# Reading an antibody interface with ribosomal protein bS6

The target is bS6, a protein of the small ribosomal subunit, from Chloroflexota; the sequence may represent one domain. Its binding site spans the face of a β-sheet and a neighbouring loop, mixing nonpolar and basic side chains.

Target sequence: MRSYELVFILQPELDDTAVEGLVEKVKGWITEAGGTVSKIDRWGKRRLAYPINKRREGQYILFDMNMPPAFSNELERNLRFQEQVMRFLIVNRD

The binder is an antibody Fv with a heavy chain (HC) and a light chain (LC), each numbered sequentially rather than by an antibody scheme.

Starting sequences: VH: QVQLVQSGAEVKKPGASVKVSCKAFGYTLTSPIAHWVRQAPGQGLEWVGWIDLDDGETNYAQKFQGRVTMTRDTSISTAYMELSRLRSDDTAVYYCARPIDVNTGRLIWGQGTMVTVSS VL: DIQMTQSPSSVSASVGDRVTIACRASESVIVLLNWYQQRPGKAPQLLIYAARKLESGVPSRFSGSGSGTDFTLTINSLQPEDFATYYCQQHVDGKATFGGGTKLEIK

Predicted starting complex, target first:
Amino acid sequence: MRSYELVFILQPELDDTAVEGLVEKVKGWITEAGGTVSKIDRWGKRRLAYPINKRREGQYILFDMNMPPAFSNELERNLRFQEQVMRFLIVNRD
Amino acid sequence: QVQLVQSGAEVKKPGASVKVSCKAFGYTLTSPIAHWVRQAPGQGLEWVGWIDLDDGETNYAQKFQGRVTMTRDTSISTAYMELSRLRSDDTAVYYCARPIDVNTGRLIWGQGTMVTVSS
Amino acid sequence: DIQMTQSPSSVSASVGDRVTIACRASESVIVLLNWYQQRPGKAPQLLIYAARKLESGVPSRFSGSGSGTDFTLTINSLQPEDFATYYCQQHVDGKATFGGGTKLEIK
């Protein structure tokens, strides 16, 4: 198990129900792999550094989590297949 | 592998305009954004603005609003930056820089174009 | 707008030294922060992205740390080719905002 930060940015047009459903889905992937999500920050809708797929805003979600290092590539692939996820980064904690 | 190649050095008089080009070679970039960043001699990096090469939308730093125009020609994968009413303190190296991908914001840089403004 | 403050503005050091460069953001940038090295007469080159990840081909003596507002670039066992200027850059809002730079000079 290692500690990670995950930032992922959702389409700005998702309503609260859709956002919560996707957050629970991503959390579920991590817990199924034997990990834990210790903190979830919802930063809300924010301007993007530059347009992503013509959108100027995105909804930022930050996870503090632990998971097996071997799972990180699979988590990245799962996030890449989610159309509602416009951007994501998985970063080891120091 | 992507390379950004810029037009050559320019010497201009105060009050003139300069147009710098930045051509991309290779097609591994997933972001349509091109940034322009300048660096006066001995100084830090200063963001000028960006252009979206897909639709031509621009965003300029306030300092340059009204003097800078960014354009593109998608048929030759080229971005342009034009700066008008040049002053001696516009003397700088002008870089184009483009994100490799949406997620990381990692920039690749052109070689830079020296613009010298002197009487 | 997010302001980026680097410190120190310059540092003199010897080969073999450990050097630490700080970057502070006026509001959280999470981990959306990159570090660039600029050698004299050259364009900047990426060293570190996502605050802590080394770009391919960057020597392991470089490391990044931090999250939120406070970030650090560390060079362990300084080499002659490391004498350059270093910039942090945030990419959270609609601008490519850079720190003021840290010039690393040979003593």

All structures and binding effects here are computational predictions, with no experimental measurement behind them. Each variant is compared with the reference, the best design up to that point.

## Along the target segment from Arg46 to Tyr50

Problem: LC Asp93 shares a backbone hydrogen bond with target Ala49. Label the LC p.Asp93Ser variant as gain, loss, or neutral for predicted binding.

Solution: Gain, and it becomes the reference. Serine only grazes target Arg47, Leu48 and Ala49. LC Gly94 loses its backbone bond to target Leu48, while HC Asn103 gains packing against target Phe88. These contacts do not clearly explain the gain, though removing a charge that is costly to desolvate may help.

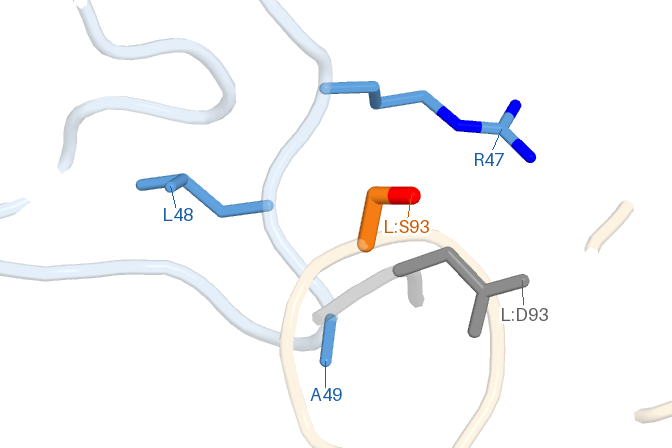
LC p.Asp93Ser, with the old side chain gray, the new one orange, and target Arg47, Leu48 and Ala49 blue. Throughout, dashed lines are the polar contacts of just the one model drawn; a bond that most other predictions lack is treated as absent in the text.

Problem: HC Ser31 lightly brushes target Tyr50. State whether HC p.Ser31Glu is predicted to be favourable or unfavourable for binding.

Solution: Neither; it looks neutral, and the reference stands. Glutamate is just as peripheral to Tyr50, which probably leaves its charge little to do.

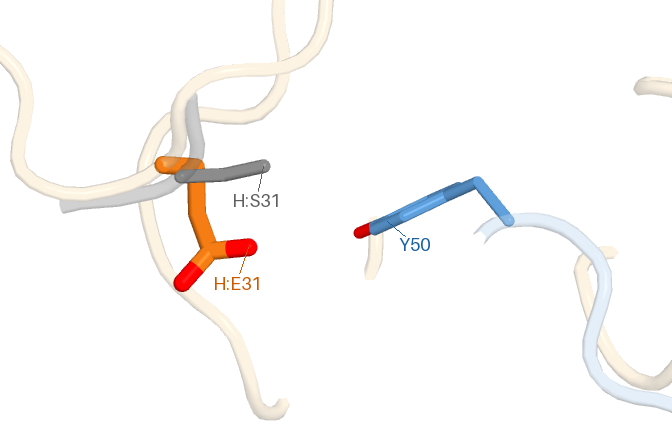
HC p.Ser31Glu beside target Tyr50.

Problem: LC Ser93 skims target Arg47, Leu48 and Ala49. LC p.Ser93Gln: keep or toss, going by predicted binding?

Solution: Either. Computed binding is about the same, so serine stays. Glutamine also reaches target Arg46, but all its contacts are faint, suggesting that uncharged polar residues of different lengths serve equally well.

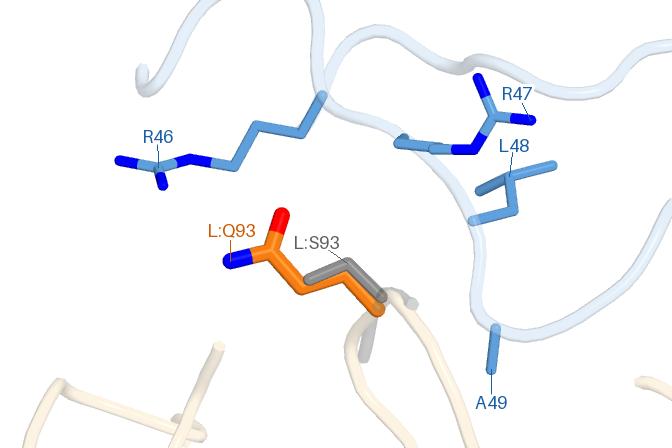
LC p.Ser93Gln with target Arg46, Arg47, Leu48 and Ala49.

Problem: LC Ala96 makes no lasting contact with the target. Answer with up, down, or flat: how does LC p.Ala96Leu affect modelled binding?

Solution: Up, and leucine is carried forward. It rests against target Tyr50, as HC His35 now does, although HC Val102 loses packing on target Ile52 and Arg87. The larger nonpolar side chain probably fills space beside the ring that alanine cannot reach.

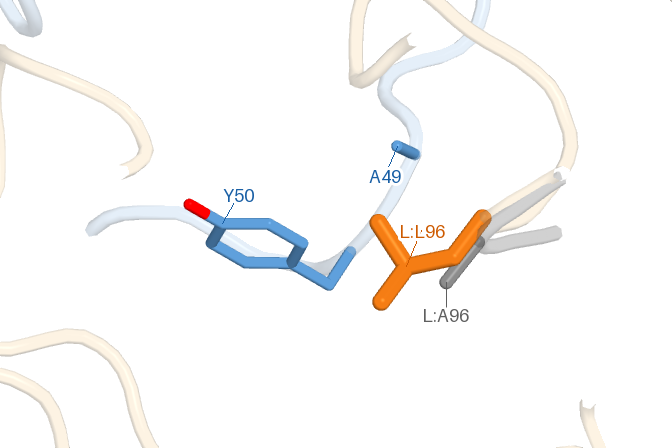
LC p.Ala96Leu with target Ala49 and Tyr50.

Problem: In the current reference, LC Gly94 shares a backbone hydrogen bond with target Leu48. Is LC p.Gly94Asn expected to harm binding?

Solution: No, it is likely neutral, and glycine remains. Asparagine bonds to target Arg47 instead, through both backbone and side chain. One polar arrangement seems to substitute for another.

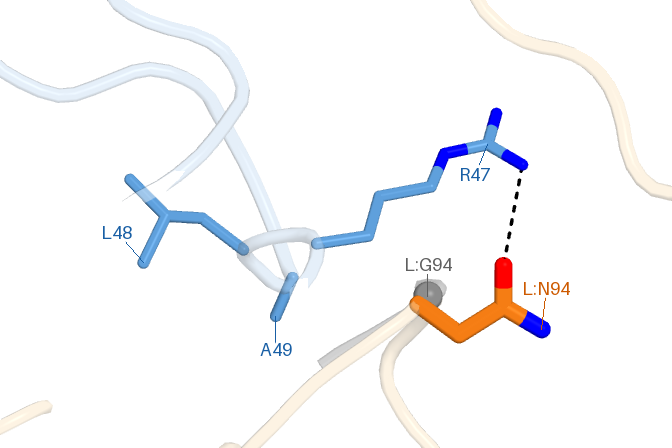
LC p.Gly94Asn with target Arg47, Leu48 and Ala49.

## The heavy chain at target Tyr50, Pro51 and Arg56

Problem: HC Glu57 forms a salt bridge with target Arg56. If the reference acquires HC p.Glu57Asp, which way does predicted binding move?

Solution: Upward, most likely, and this becomes the reference. Aspartate keeps the salt bridge, and LC Ser93 gains a hydrogen bond to the backbone of target Arg47. Since the charge is unchanged, the benefit may come from having a less flexible side chain to hold in place.

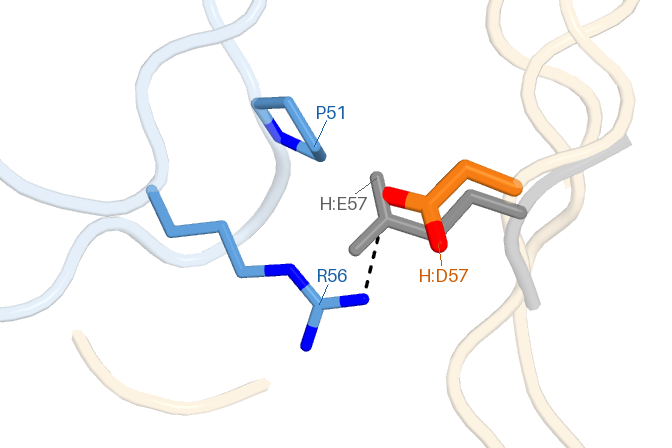
HC p.Glu57Asp with target Pro51 and Arg56.

Problem: HC Trp50 lies against target Tyr50, Pro51 and Arg56. Is HC p.Trp50Met a gain, a loss, or neutral for computed binding?

Solution: A large loss, so tryptophan stays. Methionine still meets Tyr50 and Pro51 but no longer packs against Arg56. A thin, flexible chain probably cannot replace the broad indole ring, which suits both proline and arginine as partners.

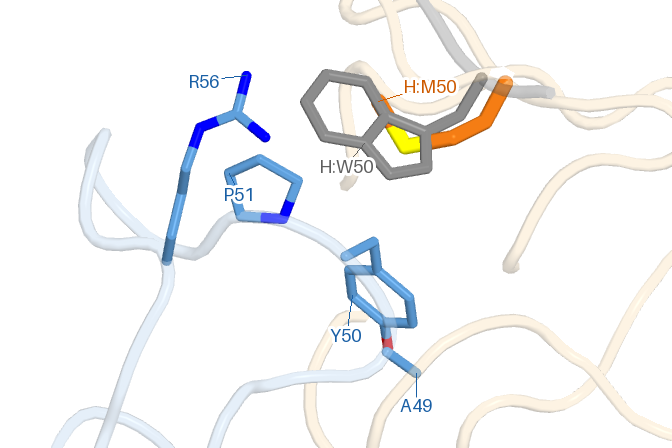
HC p.Trp50Met with target Ala49, Tyr50, Pro51 and Arg56.

Problem: HC Ile33 presses against target Tyr50 and Pro51. Is HC p.Ile33Val favourable or unfavourable for modelled binding?

Solution: Favourable, and valine joins the reference. It keeps both contacts. HC Val102 gains a backbone bond to target Tyr50 and packing on Ile52, and LC Leu32 meets target Arg87, though some packing is lost elsewhere. Trimming a methyl group may let the neighbouring loops settle more comfortably.

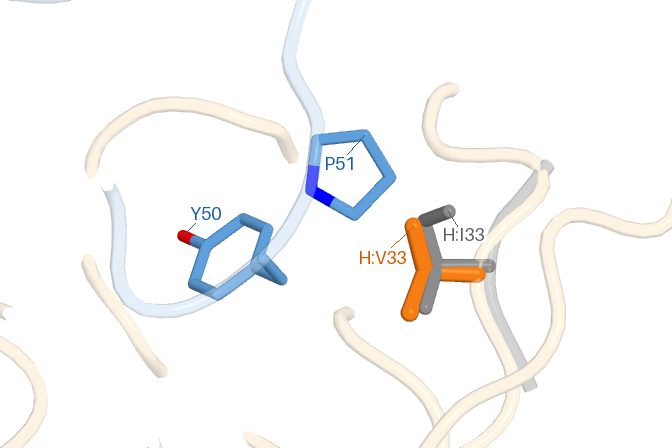
HC p.Ile33Val with target Tyr50 and Pro51.

## The light chain at target Arg46, Arg47 and Leu48

Problem: LC Gly94 now shares backbone hydrogen bonds with target Arg47 and Leu48. LC p.Gly94Ser: keep or toss?

Solution: Either. Predicted binding is essentially unaffected, and glycine is retained. Serine preserves both bonds, although LC Ser93 loses its own bond to Arg47. There appears to be room for a small polar side chain, but no reward.

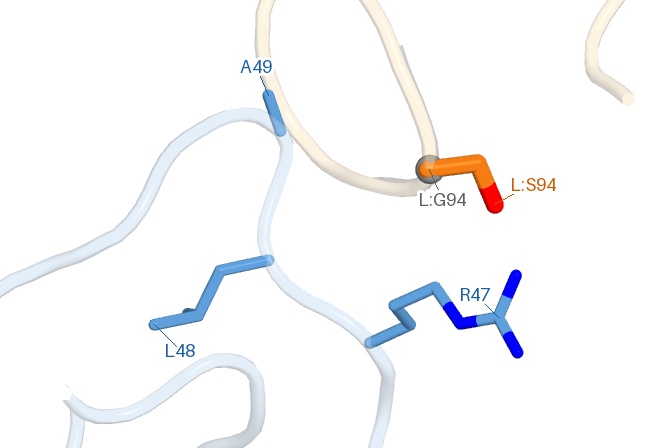
LC p.Gly94Ser with target Arg47, Leu48 and Ala49.

Problem: LC Glu27 forms a salt bridge with target Arg46. Does LC p.Glu27Arg send computed binding up, send it down, or leave it flat?

Solution: Flat, so the reference is unchanged. The replacement puts a positive charge near Arg46 with no evident penalty. Perhaps water screens this pair, making both attraction and repulsion weak.

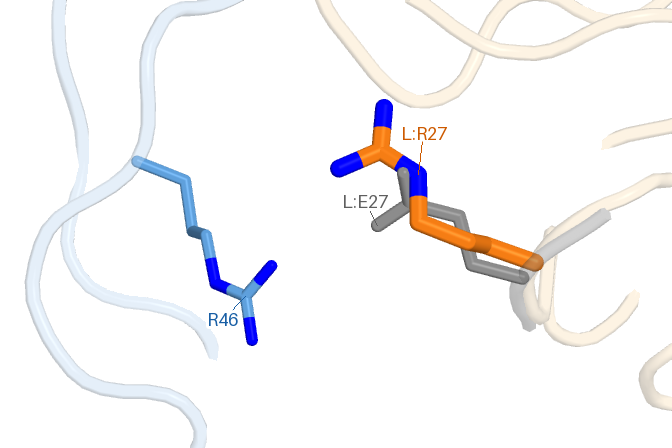
LC p.Glu27Arg beside target Arg46.

Problem: LC Gly94 still pairs with the backbone of target Arg47 and Leu48. Is LC p.Gly94Leu predicted to harm binding?

Solution: Yes, it is likely harmful and is dropped. Leucine packs against Arg47 and keeps that backbone bond, but loses the one to Leu48. Asparagine also lacks the Leu48 bond without penalty, so the likelier trouble is nonpolar bulk disturbing the loop. Consistent with this, LC Ser93 and LC Leu32 lose contacts with target Arg47 and Arg87, respectively.

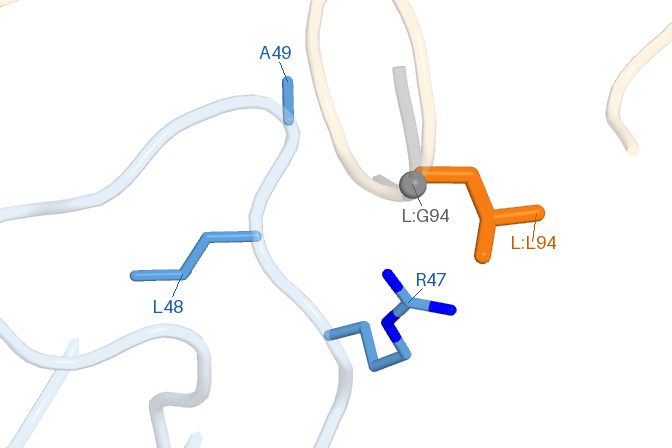
LC p.Gly94Leu with target Arg47, Leu48 and Ala49.

## CDR-H1 and CDR-H2 near target Lys54 and Arg56

Problem: HC Pro32 makes only glancing contact with target Lys54. Label HC p.Pro32Ala as a predicted gain, loss, or neutral change in binding.

Solution: Neutral, and proline stays. Alanine has no persistent target contact, and the salt bridge from HC Asp52 to Lys54 disappears. Neither that bridge nor the rigid proline ring seems essential.

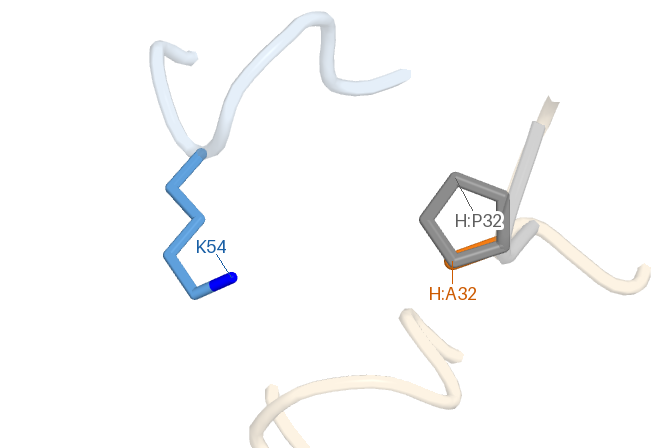
HC p.Pro32Ala near target Lys54.

Problem: HC Asp57 pairs its charge with target Arg56. State whether HC p.Asp57Phe is expected to be favourable or unfavourable for binding.

Solution: Neither, so aspartate remains. Phenylalanine lies against Arg56, and HC Asp55 takes over the salt bridge, while HC Asp52 and Asp54 lose theirs with target Lys54. Aromatic packing and a substitute acid plausibly offset the losses.

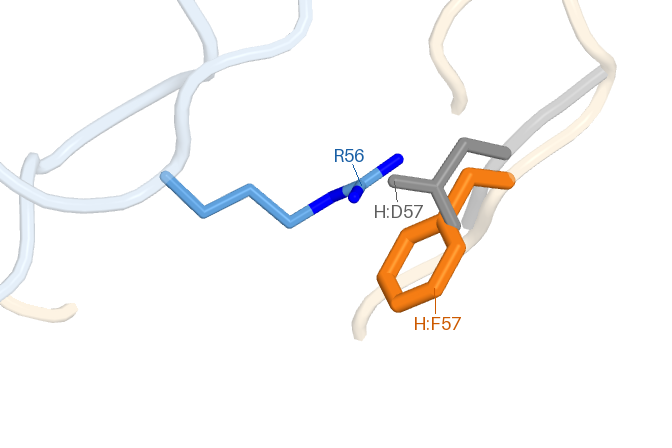
HC p.Asp57Phe beside target Arg56.

Problem: The backbone of HC Thr58 hydrogen-bonds to target Arg56. HC p.Thr58Val: keep or toss?

Solution: Either. Modelled binding hardly changes, and threonine stays. Valine makes the same bond, which does not require threonine's hydroxyl and probably explains the tolerance.

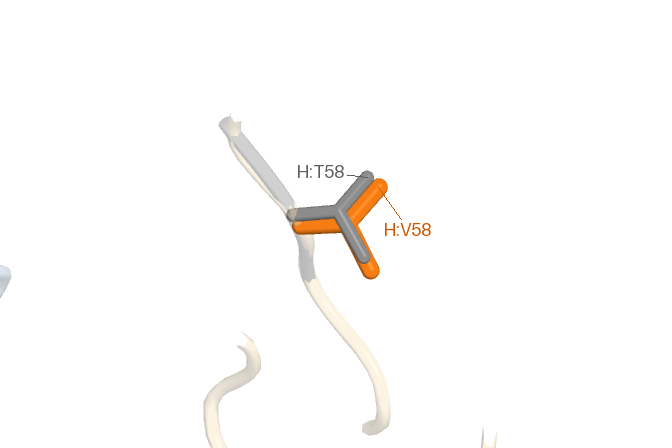
HC p.Thr58Val, with no target residue close enough to be drawn.

## Across CDR-H3, CDR-H2 and CDR-L3

Problem: HC Val102 touches target Ile52, and its backbone bonds to target Tyr50 and Arg87. Up, down, or flat: what does HC p.Val102Lys do to predicted binding?

Solution: Flat, and valine is retained. Lysine loses the Tyr50 bond but keeps the Arg87 bond and the Ile52 contact. Its hydrocarbon stem presumably stands in for valine.

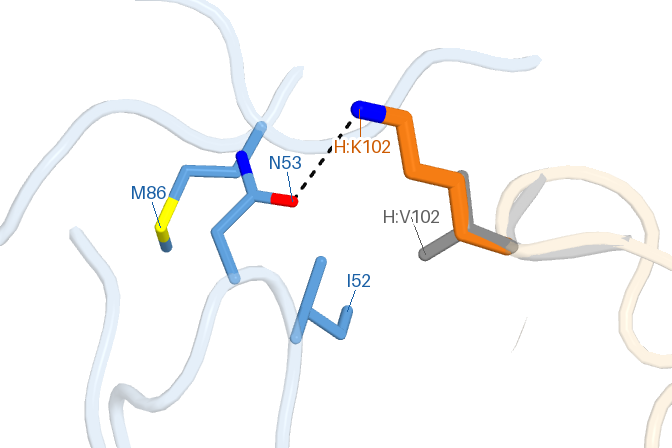
HC p.Val102Lys with target Ile52, Asn53 and Met86.

Problem: HC Arg106 has no consistent contact with the target. Is HC p.Arg106Tyr likely to harm computed binding?

Solution: Yes, and by a large margin, so arginine stays. Tyrosine does not engage the target either, yet LC Leu32, Lys53 and Ser93 lose contacts with target Arg87, Val91 and Arg47, respectively. Direct contacts cannot explain the result; arginine may support the shape of CDR-H3 or the pairing of the chains.

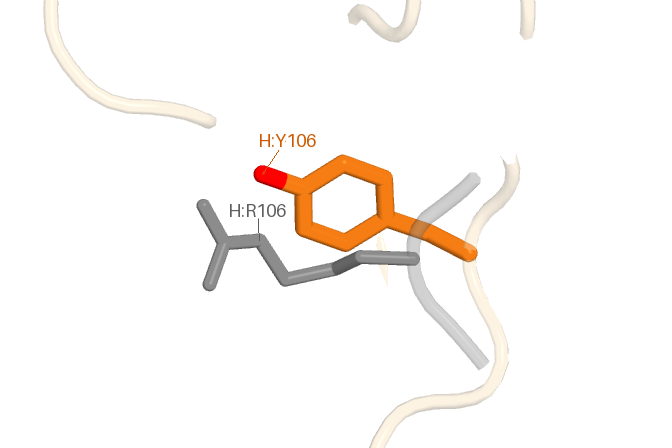
HC p.Arg106Tyr, with no target residue near enough to show.

Problem: HC Thr58 reaches target Arg56 through a backbone hydrogen bond. Supposing the reference acquires HC p.Thr58Trp, where does modelled binding move?

Solution: Probably nowhere, and the reference holds. The backbone bond survives, as it does with valine. Tolerance of such different sizes suggests that this side chain points away from the interface.

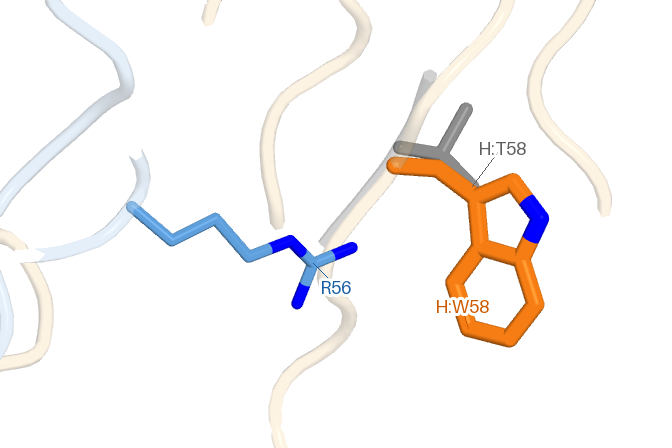
HC p.Thr58Trp near target Arg56.

Problem: LC Lys95 just brushes target Ala49. Is LC p.Lys95Pro a gain, a loss, or neutral for predicted binding?

Solution: Gain, and proline is carried forward. It makes no stable target contact. HC Asp55 gains packing against target Lys54, while some packing on target Tyr50 and Arg87 is lost. The contacts leave the gain unexplained, but proline may stiffen CDR-L3 in a suitable shape.

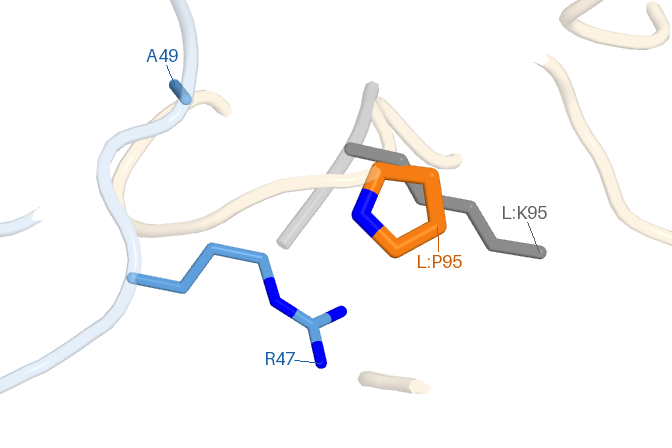
LC p.Lys95Pro with target Arg47 and Ala49.

## The whole interface

The best design combines HC p.Ile33Val + p.Glu57Asp with LC p.Asp93Ser + p.Lys95Pro + p.Ala96Leu. Its predicted binding is far better than that of the starting design, and its interface is modelled with confidence.

Final sequences: VH: QVQLVQSGAEVKKPGASVKVSCKAFGYTLTSPVAHWVRQAPGQGLEWVGWIDLDDGDTNYAQKFQGRVTMTRDTSISTAYMELSRLRSDDTAVYYCARPIDVNTGRLIWGQGTMVTVSS VL: DIQMTQSPSSVSASVGDRVTIACRASESVIVLLNWYQQRPGKAPQLLIYAARKLESGVPSRFSGSGSGTDFTLTINSLQPEDFATYYCQQHVSGPLTFGGGTKLEIK

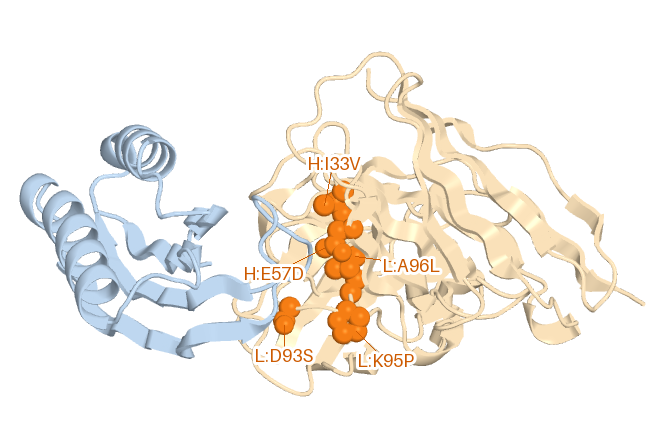
The whole final complex, with the target pale blue, the binder pale orange, and side chains that differ from the start as orange spheres.

Around target Tyr50 and Pro51, the predictions favour nonpolar side chains of well-matched size: tryptophan at HC 50, valine at HC 33 and leucine at LC 96. Beside target Arg56, HC 57 does better with aspartate than glutamate, and phenylalanine serves about as well as aspartate.

Along target Arg47 to Ala49, they favour an uncharged polar residue at LC 93, glycine or a small polar residue at LC 94, and proline at LC 95. On the sheet, LC Ile30, Val31, Leu32 and Val92 cover target Val7, Trp43, Tyr60, Leu62 and Val91. LC Arg52 pairs with target Glu5, while HC Asn103 and LC His91 hydrogen-bond to target Arg87. These sheet-facing positions are not varied, so their importance is inferred from structure alone.

The replacements tried at HC 31, 32, 58 and 102 and at LC 27 make little difference. The predictions argue against trading the HC Trp50 ring for a slender chain, placing nonpolar bulk at LC 94, and exchanging HC Arg106 for tyrosine, even though that position makes no lasting contact with the target.